# Editing an antibody Fv against a Myxococcia A/B barrel protein

The target is a stress-response A/B barrel domain-containing protein from Myxococcia, possibly just one domain of it.

Target sequence: MIERIVLFKLKEEHCNDAARAEFAERTRNDLGALKGVRSVSVGVPADEASEASWDISIVVRFDSMDDVRRYISDPEHRAYVDGYAAPRIEVRKAWNFEV

The site is mostly helical, taking in R26, D30 and much of the stretch from I72 to R88, while strands supply R4, R92, K93 and A94.

Starting Fv: VH: QVQLQQSGAELVRPGTSVKVSCKASGYTLKYSWTEWIKQRPGQGLEWIGVIYLDSDLTNYNEKFRVKATLTADKSSSTAYMQLSSLTSDDSAVYFCARAPQYYWGQGTLVTVSA VL: DIVMTQAAPSVPVTPGESVSISCRSSKSLVDDDGMSRLFWFLQRPGQSPQVLIYRATERASGVPDRFSGSGSGTAFTLRISRVEAEDVGVYYCMQAVEPPHTFGSGTRLEIK

In silico complex, binder last:
Amino acid sequence: MIERIVLFKLKEEHCNDAARAEFAERTRNDLGALKGVRSVSVGVPADEASEASWDISIVVRFDSMDDVRRYISDPEHRAYVDGYAAPRIEVRKAWNFEV
Amino acid sequence: QVQLQQSGAELVRPGTSVKVSCKASGYTLKYSWTEWIKQRPGQGLEWIGVIYLDSDLTNYNEKFRVKATLTADKSSSTAYMQLSSLTSDDSAVYFCARAPQYYWGQGTLVTVSA
Amino acid sequence: DIVMTQAAPSVPVTPGESVSISCRSSKSLVDDDGMSRLFWFLQRPGQSPQVLIYRATERASGVPDRFSGSGSGTAFTLRISRVEAEDVGVYYCMQAVEPPHTFGSGTRLEIK
Repeated sequence: MIERIVLFKLKEEHCNDAARAEFAERTRNDLGALKGVRSVSVGVPADEASEASWDISIVVRFDSMDDVRRYISDPEHRAYVDGYAAPRIEVRKAWNFEV
Repeated sequence: QVQLQQSGAELVRPGTSVKVSCKASGYTLKYSWTEWIKQRPGQGLEWIGVIYLDSDLTNYNEKFRVKATLTADKSSSTAYMQLSSLTSDDSAVYFCARAPQYYWGQGTLVTVSA
Repeated sequence: DIVMTQAAPSVPVTPGESVSISCRSSKSLVDDDGMSRLFWFLQRPGQSPQVLIYRATERASGVPDRFSGSGSGTAFTLRISRVEAEDVGVYYCMQAVEPPHTFGSGTRLEIK
């Protein structure tokens, strides 16, 4: 089982509750439908200190790193990351963990 | 099958403007964007900028920031590039490419002549 | 701006043999997914470019398996095995890790 964790800092014009909520909902729907995804959890900041750090958290689960690699290259995933997320984000960080 | 059709060749005078269109037909992904590329005769490829059709967000190569204006019509799946204050240095073939799959249009020849 | 260098302006090849085309970047092209955002395009004479390879190693749909991409970080290679006459053209690498996206100067493949 692999847990992939992604954090986004949004561009200033998108750092508000409504924009974060819309971003999170789009992310849940778009990523949750992709092949190989066992589960997806998307968060917004729970407190003011967290808002100052990161705007969106994503946890995606997969059976294996092979599934992660297929997911990363999936055209629907690339469209989400590069076409929806990229123009709205300032910083992106991602990690894969065995669990 | 995705196809990109660009508007026809343009012969224009210095100091004028031209608007090139790029229409996609066929299946496209939910989120796609259009990149514009310049190629002078016998020379390489130079990136002008990008427009995201879903949002109209843009990013420009600073070299073209004043020269080019990118717009889009999501409902017709068409991207546009306007080149302003034309000079002979603007004479080139201009390509659009629809990403993330990188389907390319056929190119639009712009010739700036006194 | 990231500078993309294709050191060889042309490469002659005999039909049926193999050739490699090199590309280097002035900065690492590795994104946060661990993918090198390096793309290969072929521009045949009188045509628009067509994509061959996504993200250093992934062949585009419809591209024969005799085309392969390799490399990571700052050094990349496009290998063409069993070269055919239809492979003649200019091969460009492009980085898409940060704007402005930049191309190498191109490598022209010539049949001897």

H: marks the binder's heavy chain and L: its light chain; unprefixed residues belong to the target. Numbering is sequential along each chain. All structures and binding effects here come from computation, not experiment. Each round edits the working design, the best so far, and is compared with it.

## Round 1: H:W33->I and H:L57->I

What do isoleucines do in CDR-H1 and CDR-H2?

Prediction: Affinity rises, and both edits are kept. H:I33 rests on D82 and G83 as the tryptophan did, while H:I57 adds R88 to the leucine's contact with P87. Elsewhere, the H:D54 salt bridge to R26 and the packing of H:P100 on A79 and L:R55 on R78 disappear. Neither edit can be credited alone.

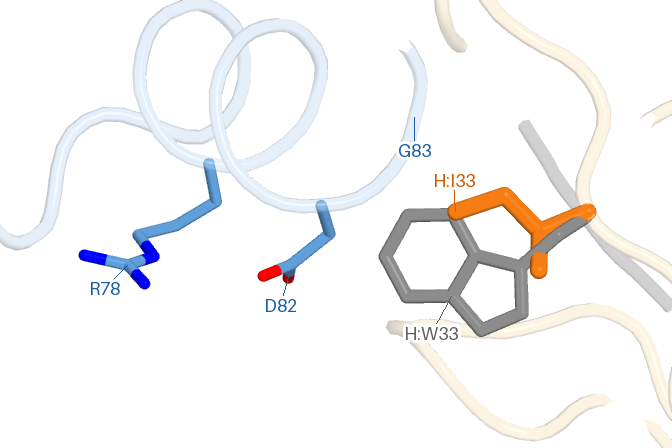
H:W33->I beside R78, D82 and G83, with the old side chain gray, the new one orange and target residues blue. The close-ups each come from a single predicted structure, whose polar contacts are dashed; only those that persist from model to model count as bonds in the text.

## Round 2: L:D32->G and L:D33->Y

What follows when CDR-L1 trades two aspartates for glycine and tyrosine?

Prediction: Affinity falls sharply. L:D33 forms salt bridges with R4, R78 and R92, whereas tyrosine only lies against I72, H77, V81 and R92. Position L:32 swaps packing on R92 for a backbone hydrogen bond, and L:D31 pairs with R78. Neither seems to compensate for removing negative charge from an arginine cluster.

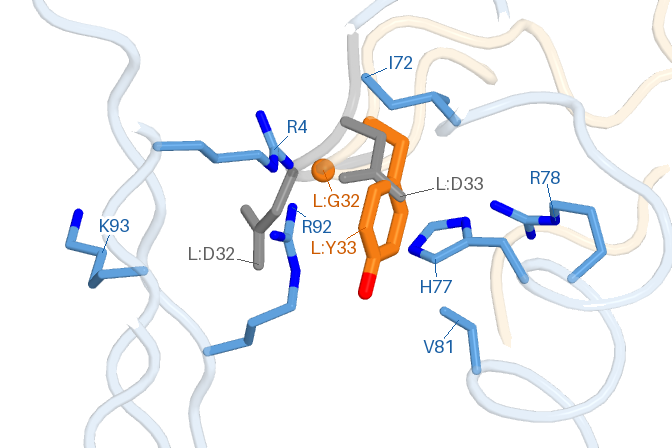
L:D33->Y and L:D32->G with nearby residues including R4, R78 and R92.

## Round 3: L:M35->G

How does the design respond to losing this CDR-L1 side chain?

Prediction: Affinity falls. In the working design, methionine lies across I72, S73 and R78; glycine makes no lasting contact. The lost packing probably explains the drop.

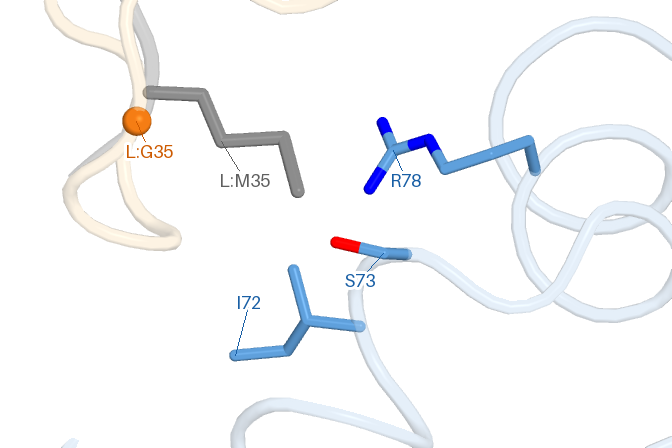
L:M35->G beside I72, S73 and R78.

## Round 4: H:Y31->V and L:D33->V

What happens with a valine in each chain's first CDR?

Prediction: There is a large fall in affinity. H:Y31 hydrogen-bonds to R26 and D30 and nestles against A79, Y80, G83 and Y84; valine reaches only A79 and G83. L:V33 merely grazes R4, with no charge to offer the arginines. The H:K30 salt bridge to D30 also goes, though H:P100 picks up P75. Either edit could be costly.

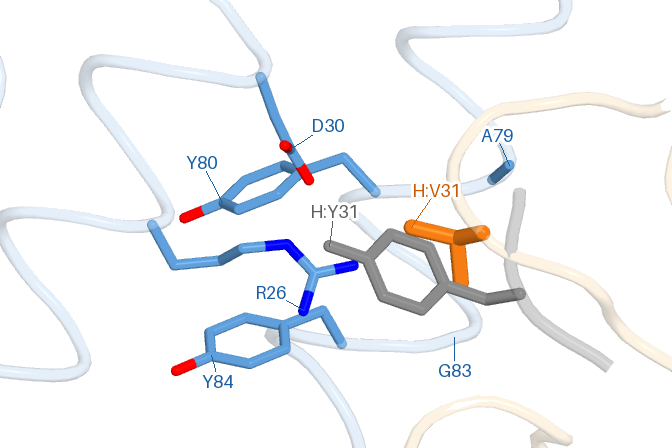
H:Y31->V among R26, D30, A79, Y80, G83 and Y84.

## Round 5: H:Y52->Q

How does glutamine compare with tyrosine in CDR-H2?

Prediction: Affinity falls steeply. Both residues touch G83 and P87, but a flat ring probably covers glycine and proline better than a flexible polar chain does. H:I57 also loses R88, while H:Y27 and H:L29 gain E76 and H:P100 gains R78.

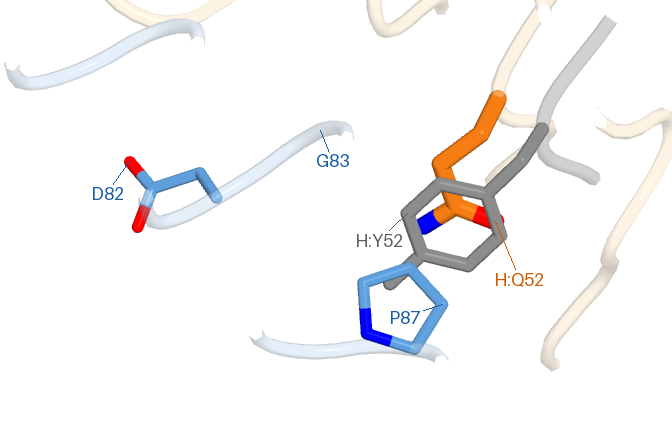
H:Y52->Q beside D82, G83 and P87.

## Round 6: H:Y31->F and H:Y52->F

What is the effect of removing both tyrosine hydroxyls?

Prediction: Affinity falls a long way, and the complex cannot be modelled reliably. Phenylalanine cannot make the side-chain hydrogen bonds of H:Y31 to R26 and D30, a plausible cause. Whether it could still cover G83 and P87 from H:52 remains unknown.

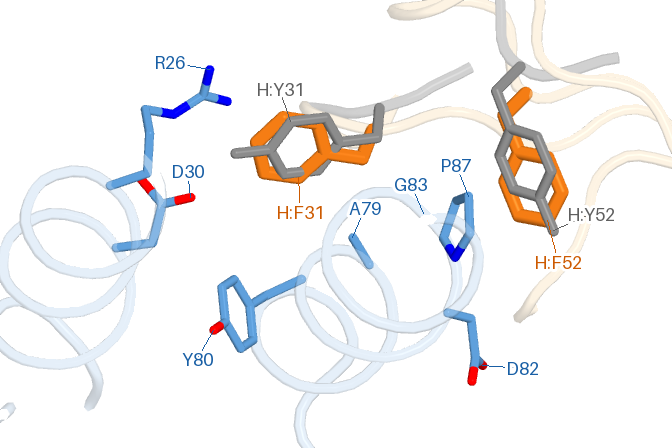
H:Y31->F and H:Y52->F with residues including R26, D30, G83 and P87.

## Round 7: H:L29->S and H:Y52->L

Where do serine in CDR-H1 and leucine in CDR-H2 leave the design?

Prediction: The fall in affinity is large, with no trustworthy binding geometry. The edits replace a leucine touching A79 and the ring over G83 and P87. Losing the ring fits round 5, but the serine may contribute too.

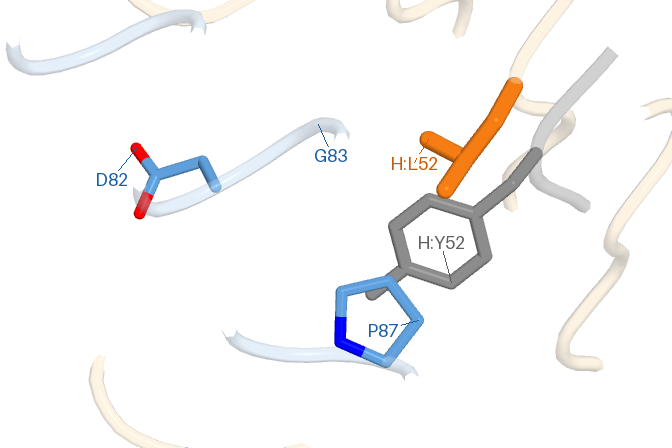
H:Y52->L near D82, G83 and P87.

## Round 8: H:Y52->R and H:S55->V

How do arginine and valine fare in CDR-H2?

Prediction: Affinity falls. H:R52 keeps G83 and P87 and hydrogen-bonds to the D82 backbone. H:S55 only brushes R88, and valine adds faint contact with G83 and Y84. H:Y27, H:L29 and H:K30 engage E76, while H:I57 loses R88. The new contacts apparently do not make up for the ring.

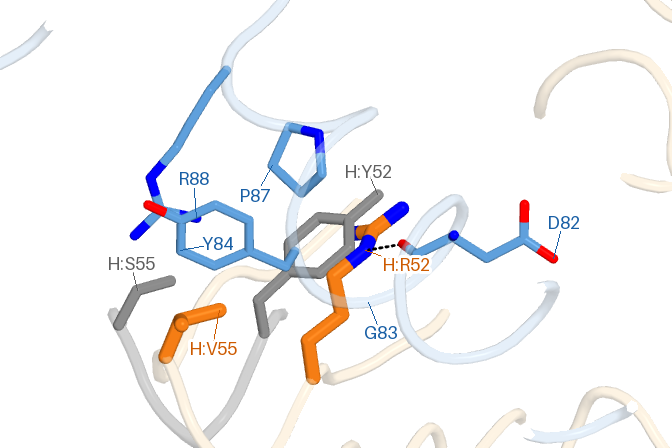
H:Y52->R and H:S55->V beside D82, G83, Y84, P87 and R88.

## Round 9: H:I33->F and L:M35->L

What comes of exchanging these hydrophobic side chains for others?

Prediction: Affinity rises, and both edits join the working design. H:F33 meets D82 and G83, as isoleucine did. L:L35 retains I72 but gives up methionine's contacts with S73 and R78. A snugger fit is possible, but the contacts neither explain the gain nor show which edit supplies it.

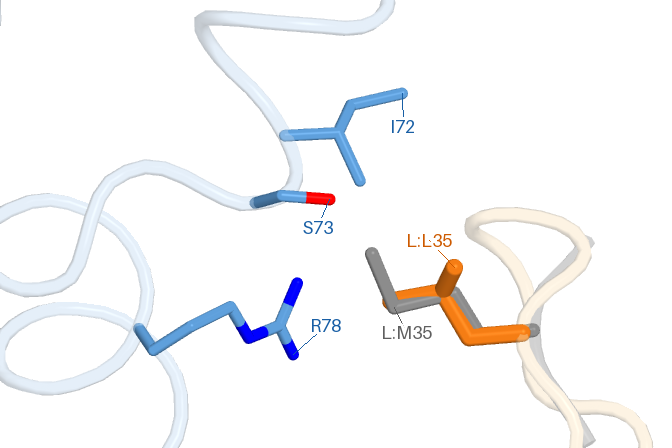
L:M35->L beside I72, S73 and R78.

## Round 10: H:T28->P and L:V97->L

What do proline in CDR-H1 and leucine in CDR-L3 bring?

Prediction: Affinity holds about level, so neither is kept. Both positions lack steady contact with the target before and after.

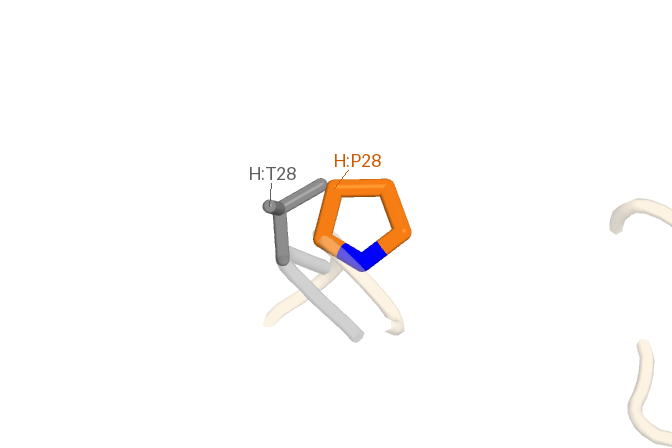
H:T28->P, with no target residue close enough to draw.

## Round 11: H:D56->G and H:Q101->P

How does the design take glycine in CDR-H2 and proline in CDR-H3?

Prediction: Affinity is essentially unchanged, and the working design stands. These residues can alter loop flexibility, but neither the old nor the new ones engage the target.

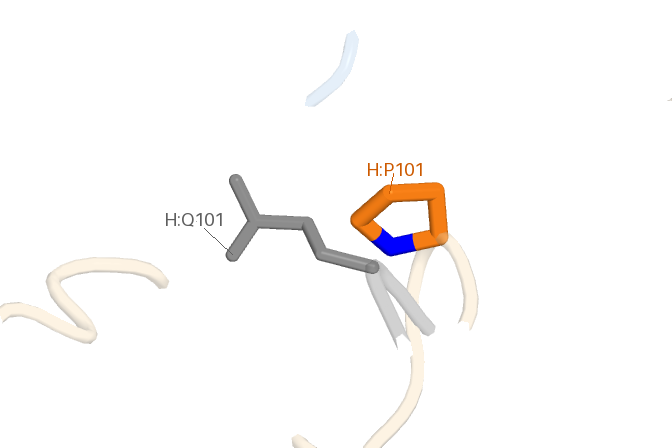
H:Q101->P, with no target residue in drawing range.

## Round 12: H:L29->Y and H:T34->D

What results from adding a ring and a charge to CDR-H1?

Prediction: Affinity barely moves, and the edits are set aside. Tyrosine lies on P75, E76 and A79 just as leucine does, so its bulk finds no new partner. Position H:34 stays out of contact.

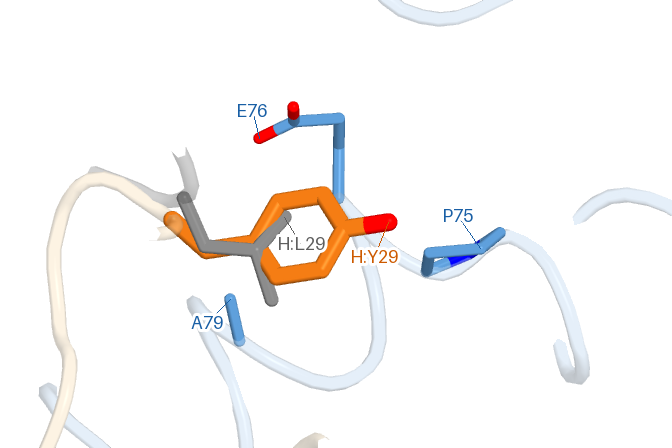
H:L29->Y beside P75, E76 and A79.

## Round 13: H:S32->P

What does proline do at this CDR-H1 position?

Prediction: Affinity rises, and the edit is carried forward. Neither serine nor proline steadily touches the target, so the effect is probably indirect: proline may stiffen the backbone between H:Y31 and H:F33. H:P100 gains D82, while H:L29 and H:Y31 leave A79. H:Y31 now packs against R26 instead of hydrogen-bonding to it, and keeps its bond to D30.

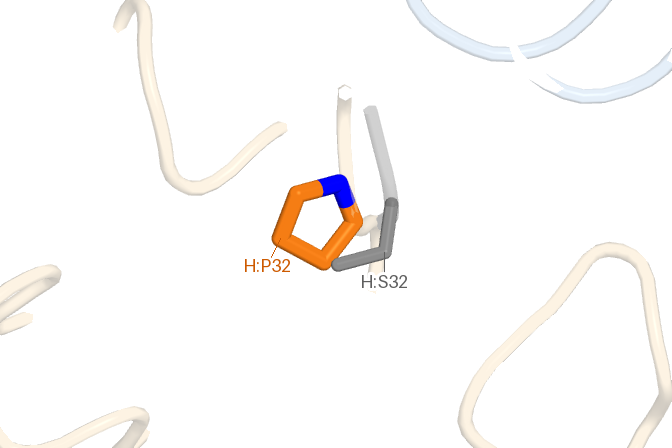
H:S32->P, with no target residue near enough to show.

## Round 14: L:S36->N

How does asparagine compare with serine in CDR-L1?

Prediction: Affinity stays much the same, and serine remains. Neither small polar residue finds a lasting partner on the target.

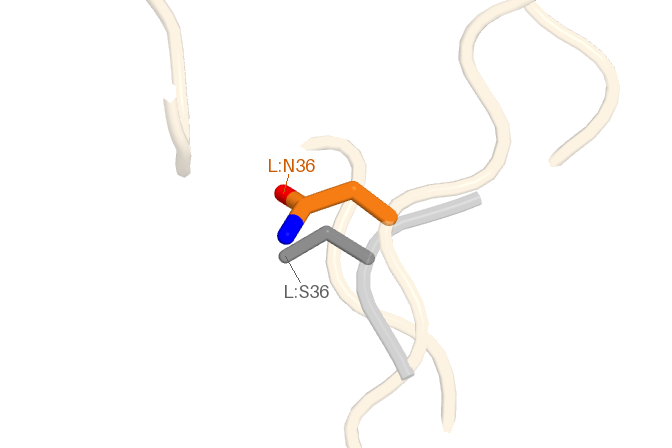
L:S36->N, with no target residue close enough to draw.

## Round 15: H:Y31->L and H:S55->K

What follows from leucine in CDR-H1 and lysine in CDR-H2?

Prediction: Affinity falls heavily, and the binder's placement becomes uncertain. Leucine lacks the hydroxyl that bonds to D30 and the ring that meets R26, Y80, G83 and Y84. Lysine puts a positive charge where serine skims R88. Either change could be responsible.

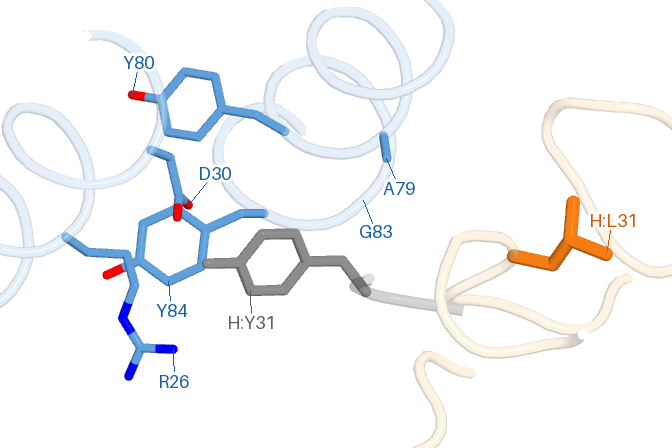
H:Y31->L laid onto the earlier design's pose, near R26, D30, A79, Y80, G83 and Y84.

## Round 16: H:T28->P

What does this proline do alone, now that H:P32 is present?

Prediction: No clear change in affinity appears, so threonine stays. Neither residue holds a target contact, and proline's benefit at H:32 evidently depends on position.

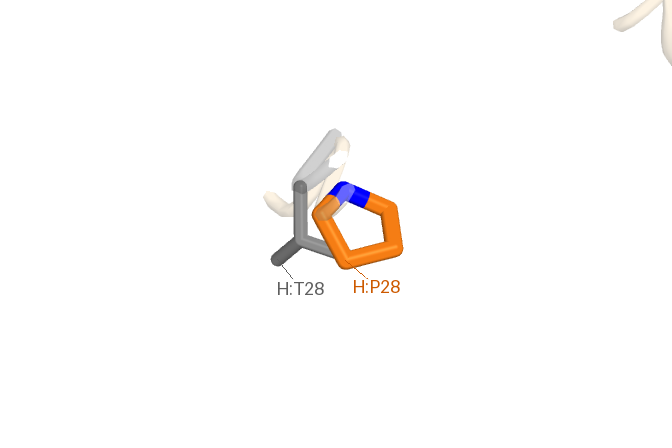
H:T28->P, with no target residue in drawing range.

## Round 17: L:D33->H and L:L35->T

How do histidine and threonine serve in CDR-L1?

Prediction: Affinity falls markedly. Histidine keeps I72 and hydrogen-bonds to R4, but loses the aspartate's salt bridges to R4, R78 and R92. Threonine gives up leucine's hold on I72. Lost charge and lost packing may both matter.

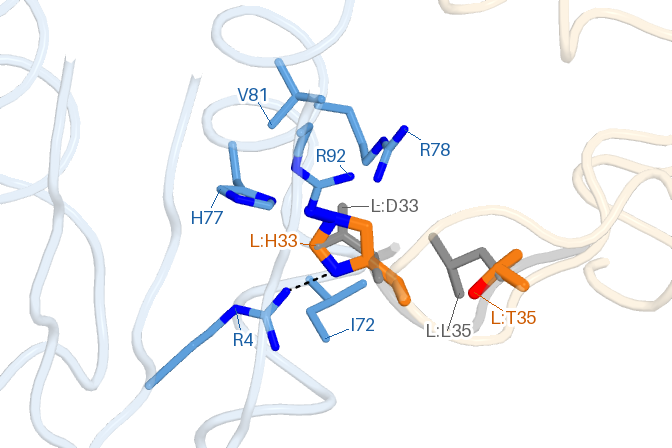
L:D33->H and L:L35->T with residues including R4, I72, R78 and R92.

## Round 18: H:L29->R and H:K30->S

What happens when CDR-H1's positive charge moves one position?

Prediction: Affinity falls. H:R29 trades leucine's contact with P75 for packing on A79 and a salt bridge to E76. H:S30 only grazes A79, losing lysine's salt bridge to D30, and H:P100 leaves D82. The new charge pair seems not to repay these losses.

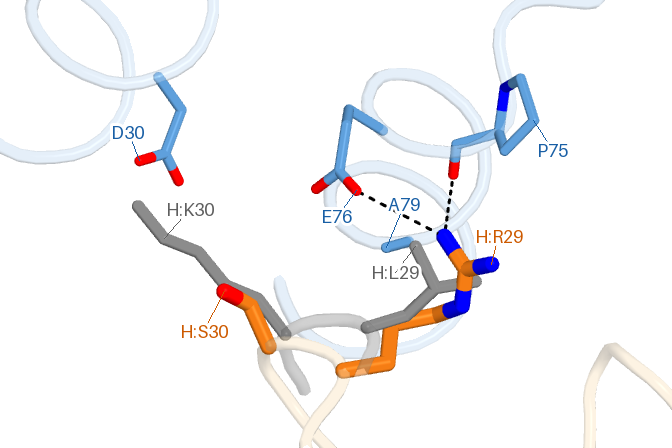
H:L29->R and H:K30->S beside D30, P75, E76 and A79.

## The resulting design

The best design is that of round 13, carrying H:S32->P, H:W33->F, H:L57->I and L:M35->L. Its predicted affinity is far above the starting Fv's, and its interface is modelled with confidence.

Final Fv: VH: QVQLQQSGAELVRPGTSVKVSCKASGYTLKYPFTEWIKQRPGQGLEWIGVIYLDSDITNYNEKFRVKATLTADKSSSTAYMQLSSLTSDDSAVYFCARAPQYYWGQGTLVTVSA VL: DIVMTQAAPSVPVTPGESVSISCRSSKSLVDDDGLSRLFWFLQRPGQSPQVLIYRATERASGVPDRFSGSGSGTAFTLRISRVEAEDVGVYYCMQAVEPPHTFGSGTRLEIK

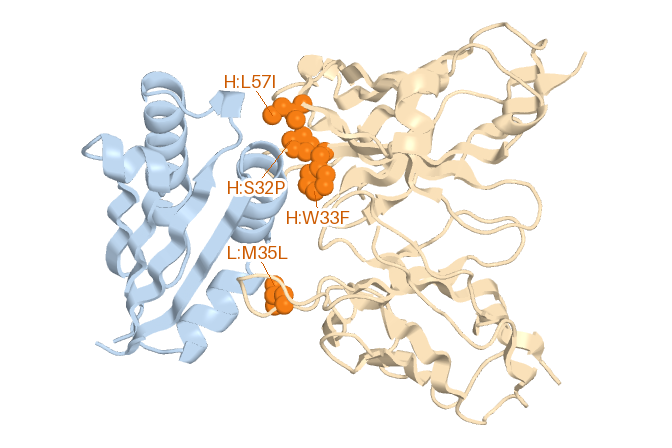
The final complex, with the target pale blue, the binder pale orange and side chains differing from the start as orange spheres.

## What this target wants

On the heavy chain, the predictions favor tyrosine at H:31, bonding to D30 and packing near Y80 and Y84, and at H:52, covering G83 and P87. Around these, they favor lysine at H:30 opposite D30, proline at H:32, and hydrophobic side chains at H:33 and H:57, where phenylalanine and isoleucine appear in the best design.

On the light chain, they favor aspartate at L:33 facing R4, R78 and R92, and a sizeable hydrophobic residue at L:35 against I72. L:R37 pairs with D82 but, like L:R55, sits near the similarly charged R78; neither arginine is tested.

The predictions argue against replacing either tyrosine, removing the L:33 charge or shrinking L:35, although only H:52 and L:35 are tested by single edits. Extra contacts do not by themselves raise predicted affinity, and edits away from the target change little, apart from the proline at H:32.